The target was a bacterial plasmid stabilization protein: MKYNIELAQEAAADVDELFYADKKLLARILKKIESLADNPREGKALTGNHKGEFSLRVGAYRIVYELNTSGHIIFILTIKHRKHVY

The starting nanobody, numbered sequentially along its chain, was: EVQLVESGGGVVQPGGSLRLSCAASGFTFSSYNMYWYRQAAGIERELIASIMFMGITIYVDSVKGRFTISRDNSENTMYLQMNSLRAEDTGLYYCASSRGYAALSPDGPDYWGQGTLVTVSS

All structures and binding changes described here came from a computational model that assessed predicted interfaces, and none was measured.

Round 1 applied Phe53Gly/Tyr101Asn/Leu104Ile to the starting nanobody, and the short version of the prediction was likely worse binding. The binder's Phe53, in CDR2, had rested against target Glu34. In CDR3, Tyr101 had covered target Ala27, Leu30 and Lys31 while hydrogen bonding to Glu34, and Leu104 had met target Phe19, Leu26 and Ala27. The variant could not be placed reliably, so its contacts were unknown. Losing two aromatic rings plausibly removed useful surface, and the starting design remained the incumbent.

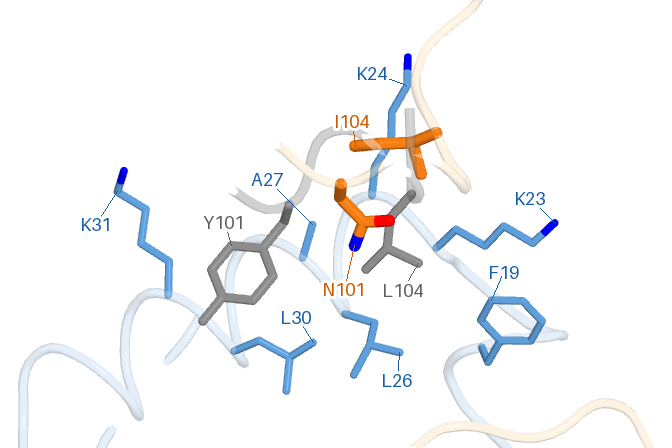
Binder mutations Leu104Ile and Tyr101Asn near target Phe19, Ala27 and Leu30, with old side chains gray, new ones orange and target residues blue. The close-ups each come from a single predicted structure, whose polar contacts are dashed; the description keeps to bonds found in a majority of the models.

Round 2 tried Met54Leu in CDR2, and next to the incumbent this variant was predicted to bind about equally well. Methionine had touched Ile5, on a target strand. Leucine, similarly hydrophobic, kept that contact and also reached target Glu34. The added contact brought no evident benefit, and the mutation was not kept.

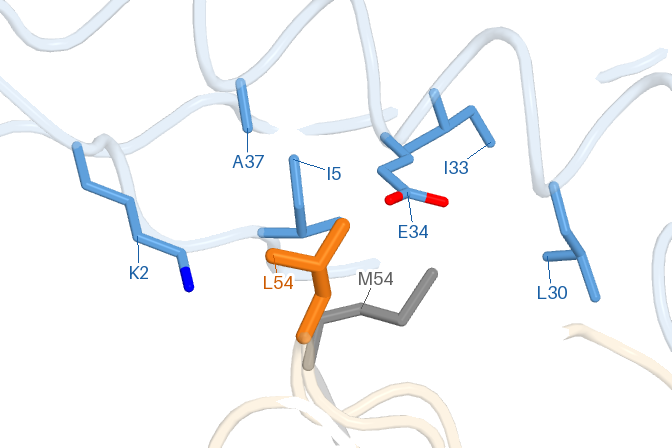
Met54Leu beside target Ile5, Ile33 and Glu34.

After Met54Ile in round 3, the predicted affinity was higher. The side chain left target Ile5 and settled against Ile33 and Glu34. Isoleucine branches closer to the backbone than methionine or leucine, and it alone reached Ile33, suggesting that shape mattered more than hydrophobicity by itself. This variant became the incumbent.

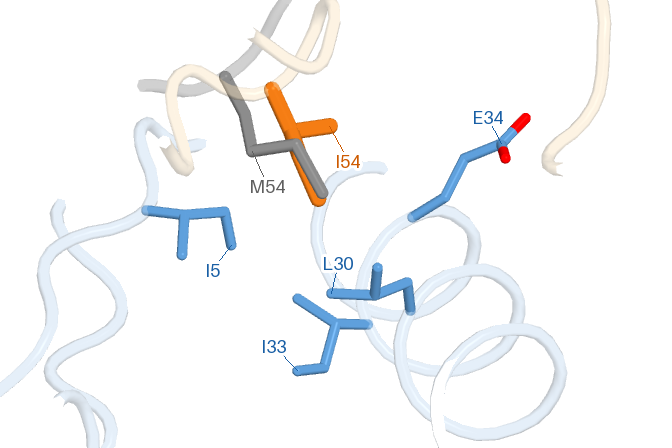
Met54Ile among target Ile5, Leu30, Ile33 and Glu34.

Round 4 introduced Ile56Trp/Leu104Asp, and the computed verdict was likely much worse binding. The binder's Ile56, in CDR2, had lain against target Leu7 and Leu30, and its Leu104 had also had nonpolar partners. No dependable arrangement emerged for the variant. Tryptophan may have crowded the first site, or aspartate may have put a charge where water could not stabilize it.

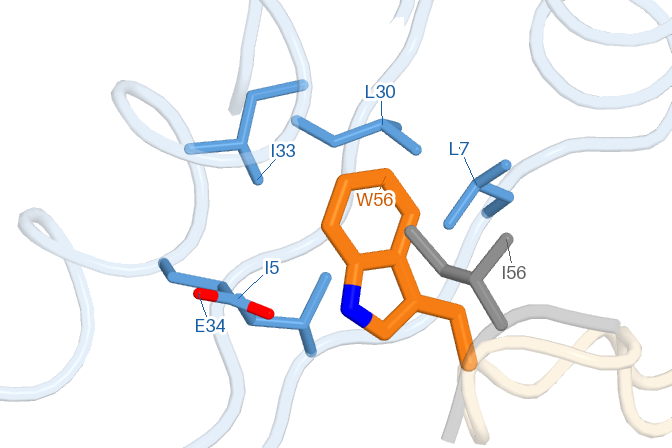
Ile56Trp with target Leu7, Leu30 and Ile33.

Compared with the incumbent, the Met52Trp/Phe53Asp variant of round 5 was predicted to bind far worse. These CDR2 neighbours had contacted target Leu30 and Glu34, respectively, and the placement of their replacements was uncertain. A rigid double ring might not fit where flexible methionine had, and aspartate might repel the target's glutamate, but the two effects could not be separated.

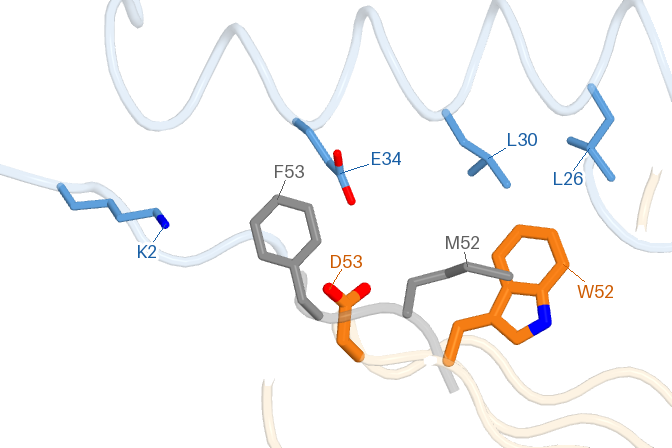
Met52Trp and Phe53Asp near target Leu26, Leu30 and Glu34.

With Met52Tyr/Ile58Phe/Leu104Trp in round 6, the computed affinity fell steeply. The binder's Ile58, in CDR2, had sat against Val15 and Phe19 on a target helix. Binder Leu104 had shared Phe19, while binder Met52 had met target Leu30. All three became larger aromatic residues, and the model found no convincing way to seat the result. Overcrowding was a reasonable guess, since hydrophobic side chains still need room.

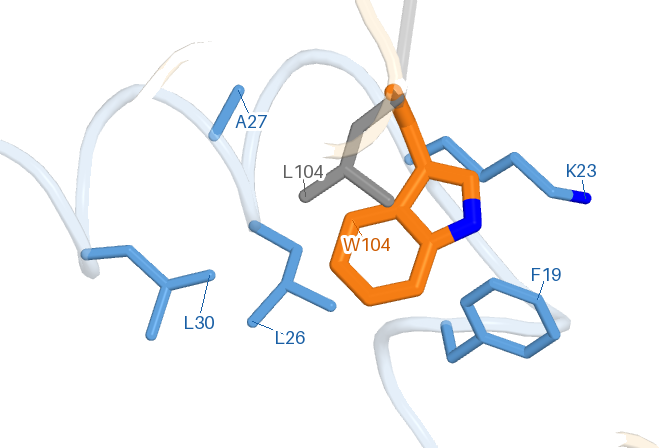
Leu104Trp, with the variant laid onto the earlier design's pose, near target Phe19, Leu26 and Ala27.

Round 7 tested Met52Tyr/Ile56Met, which in brief meant much weaker predicted binding. Both original residues had leaned on target Leu30, with the isoleucine also reaching target Leu7. The new complex was too uncertain to interpret. Every variant with an aromatic residue at binder position 52 had now fared badly, hinting at limited space, although each carried other mutations.

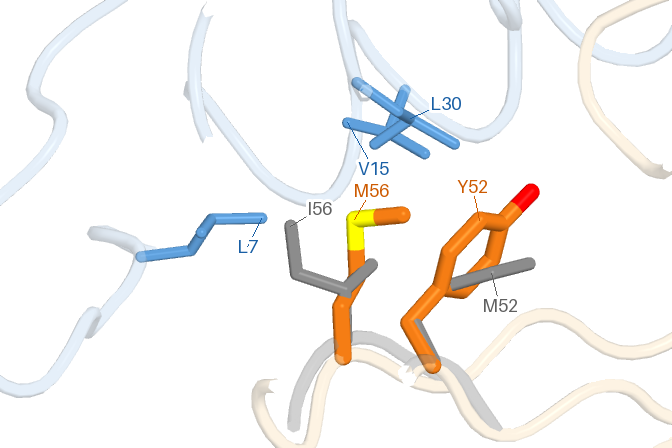
Ile56Met and Met52Tyr, superimposed on the earlier design's pose, beside target Leu7, Val15 and Leu30.

Round 8 brought Phe53His/Pro106Asp, and against the incumbent this variant was predicted to bind far better. His53 kept phenylalanine's contact with target Glu34 and added a hydrogen bond, as suits a polar ring beside a carboxylate. Binder position 106, in CDR3, had no persistent target contact before or after. Elsewhere, binder Tyr101 gained packing against target Glu34, while binder Leu104 drew away from target Phe19 and Ala27. The hydrogen bond was an appealing explanation, but an indirect effect of Asp106 on the loop was also possible. Both mutations were carried forward alongside Ile54.

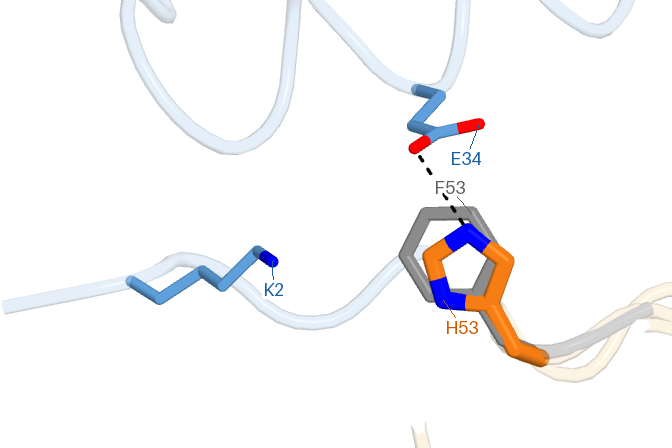
Phe53His beside target Lys2 and Glu34.

Following Ile56Phe/Tyr101Val in round 9, the expected affinity was much lower. In the incumbent, Ile56 nestled among target Leu7, Leu30 and Ile33, and Tyr101 lay along the target helix from Ala27 to Glu34. The variant gave no trustworthy binding geometry. Valine has neither tyrosine's reach nor its hydroxyl, and phenylalanine is bulkier than isoleucine, so either mutation could have hurt.

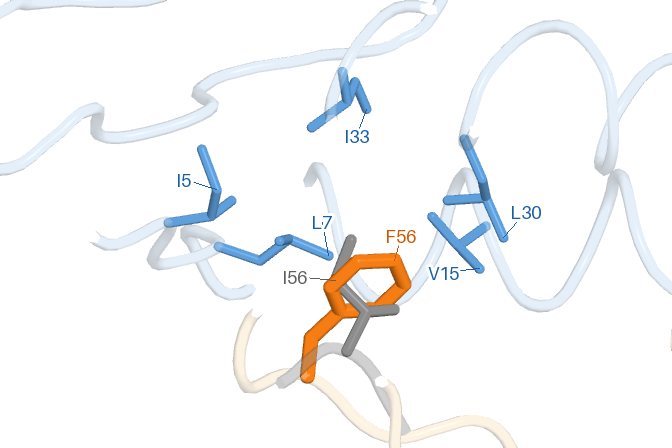
Ile56Phe among target Leu7, Val15, Leu30 and Ile33.

For Ile56Phe/Tyr59Arg in round 10, the summary was far poorer predicted binding. Phe56 kept isoleucine's partners and added target Ile5, but binder Met52 lost its contact with target Leu30. Position 59 of CDR2 only grazed target Tyr20 with either side chain. The new ring may have disturbed the surrounding fit even while it touched more of the target.

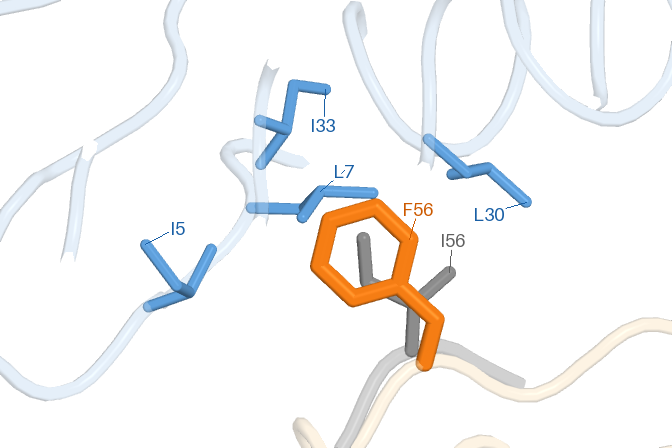
Ile56Phe with target Ile5, Leu7, Leu30 and Ile33.

Set beside the incumbent, round 11's Ile54Gln/Ile56Phe/Tyr101Phe variant was modelled as binding far worse. Gln54 lost target Ile33 and merely brushed Glu34. Phe56 retained only target Leu30, which binder Met52 again let go. Phe101 preserved tyrosine's packing but, lacking the hydroxyl, made no hydrogen bond to target Glu34. Nonpolar and polar contacts were thus lost together, and no single mutation could be blamed.

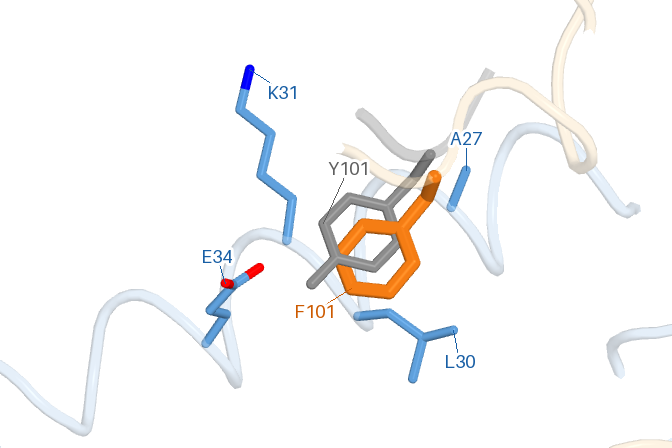
Tyr101Phe against target Ala27, Leu30, Lys31 and Glu34.

After Tyr101Trp alone in round 12, the predicted affinity dropped sharply. Tryptophan covered the same target residues, Ala27, Leu30, Lys31 and Glu34, and still hydrogen bonded to Glu34. Binder Leu104 even regained target Ala27. The contacts did not explain the loss, though the larger ring system may have needed a less comfortable geometry to make them.

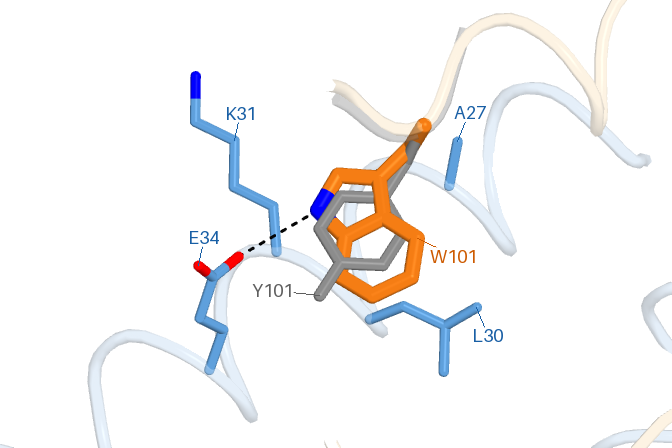
Tyr101Trp alongside target Ala27, Leu30, Lys31 and Glu34.

Round 13 combined His53Ser/Tyr59Met/Ser105Ala, and the short answer was better predicted binding. Ser53 gave up histidine's hydrogen bond and only skimmed target Glu34, while Met59 lost tyrosine's faint contact with target Tyr20. In CDR3, Ala105 rested on target Lys24 as serine had. Alanine might better suit the nonpolar stem of lysine, but the contacts offered no clear reason for the gain. All three mutations passed into the new incumbent, showing that a hydrogen bond from position 53 was dispensable in this combination.

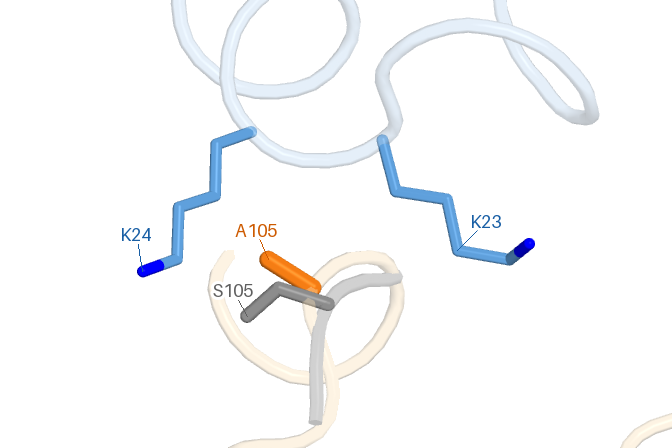
Ser105Ala near target Lys23 and Lys24.

Relative to that incumbent, the Tyr101Asn variant of round 14 was expected to bind far worse. Asparagine touched target Ala27 and hydrogen bonded to its backbone, but no longer reached Leu30, Lys31 or Glu34. A salt bridge that the incumbent made from Arg99 in CDR3 to target Glu34 also disappeared, although binder Leu104 recovered target Phe19. A short polar side chain apparently could not replace a ring spanning successive helical turns.

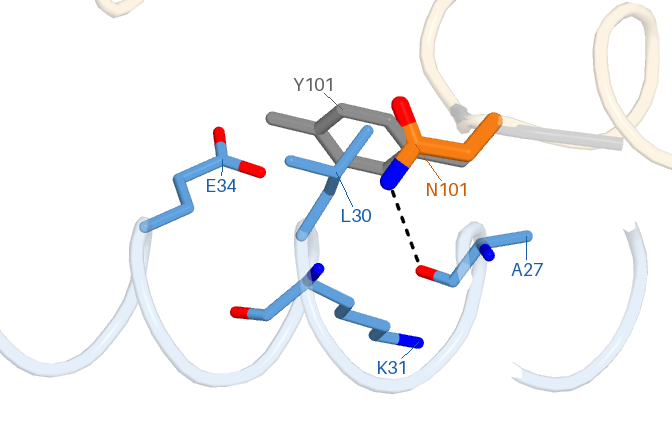
Tyr101Asn beside target Ala27, Leu30, Lys31 and Glu34.

With Ile58Thr/Arg99Asn/Tyr101Trp in round 15, the modelled affinity was much lower. Thr58 held target Phe19 but lost Val15, Asn99 gave up the salt bridge, and Trp101 kept the hydrogen bond to target Glu34 but lost Ala27. Binder Leu104 regained target Phe19 and Ala27, while binder Ala105 left target Lys24. Because tryptophan had already been costly alone, this round could not establish the worth of Ile58 or Arg99.

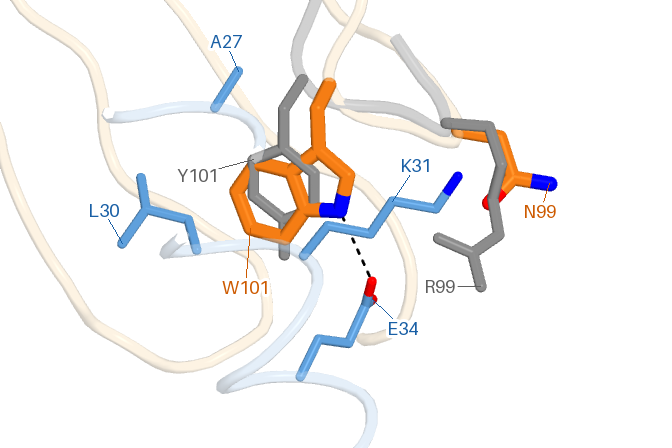
Tyr101Trp and Arg99Asn near target Leu30, Lys31 and Glu34.

Round 16 tested Ile56Phe by itself, and the predicted upshot was much worse binding. The ring kept target Leu7 and Leu30 but exchanged Ile33 for Val15, and binder Asp106 gained a salt bridge to target Lys23. Phenylalanine was therefore enough on its own to cause a large predicted loss. This site between target strand and helix probably suited a compact, branched side chain better than a flat ring.

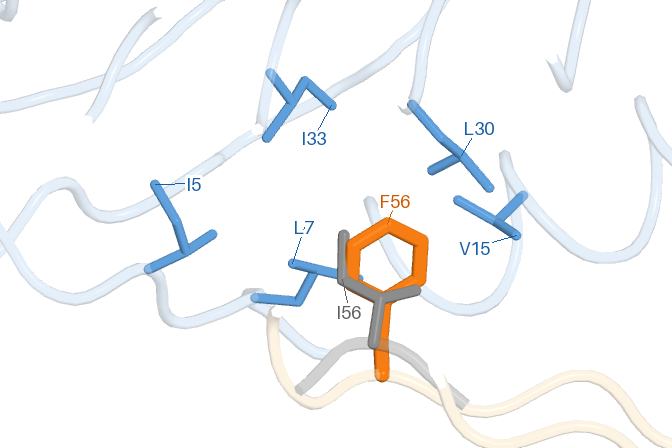
Ile56Phe surrounded by target Leu7, Val15, Leu30 and Ile33.

Round 17 made Met52Thr/Ser53Thr/Arg99Glu, and next to the incumbent the variant was predicted to bind far worse. The shorter Thr52 scarcely reached target Leu30. Thr53 formed a hydrogen bond to target Glu34, but Glu99 lost the salt bridge to that residue. Thinner packing and a charge reversal near the target's carboxylate plausibly outweighed the new bond, and the incumbent stood.

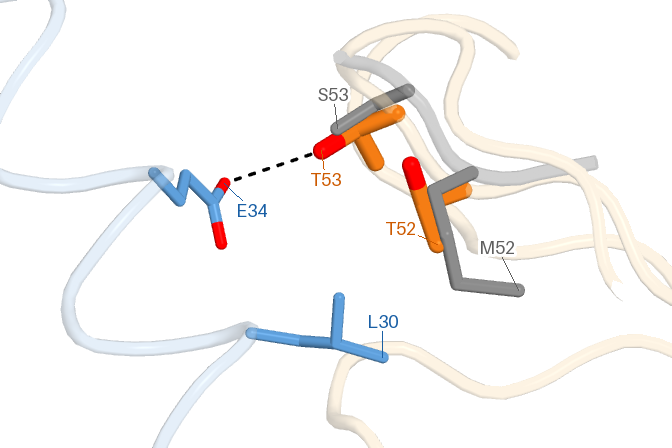
Met52Thr and Ser53Thr with target Leu30 and Glu34.

The best design overall came from round 13 and carried Phe53Ser/Met54Ile/Tyr59Met/Ser105Ala/Pro106Asp. It had a confidently modelled interface and was predicted to bind far better than the start. Its sequence was: EVQLVESGGGVVQPGGSLRLSCAASGFTFSSYNMYWYRQAAGIERELIASIMSIGITIMVDSVKGRFTISRDNSENTMYLQMNSLRAEDTGLYYCASSRGYAALADDGPDYWGQGTLVTVSS

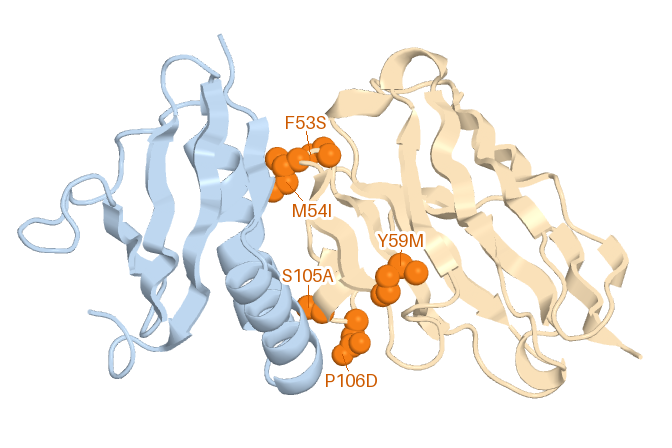
The whole final complex, with the target pale blue, the binder pale orange and side chains that differ from the start as orange spheres.

Taken together, the predictions favored a binder that covered the target's hydrophobic patch at Leu7, Leu30 and Ile33 with moderately sized, nonaromatic side chains: methionine at 52 and isoleucine at 54 and 56. They also favored tyrosine at binder position 101, lying along the target helix and hydrogen bonding to Glu34, with binder Arg99 supplying a complementary charge. Single mutations supported the choices at 54, 56 and 101, whereas the evidence for 52 and 99 came from combinations.

A second patch, whose requirements were less well tested, centred on target Phe19. It was covered by the binder's aliphatic Ile58 and framework residues Leu47 and Val60. Nearby, binder Asp61 met target Tyr20 through a backbone hydrogen bond, and binder Lys64 paired with target Asp16. The binder's Ser53, Met59, Ala105 and Asp106 were favored only as parts of groups.

The predictions disfavored aromatic bulk at binder position 56, and probably at 52, as well as every tested replacement of Tyr101 and the combinations that removed the positive charge at 99. For this target, they favored side chains that fitted closely over larger ones that simply offered more surface.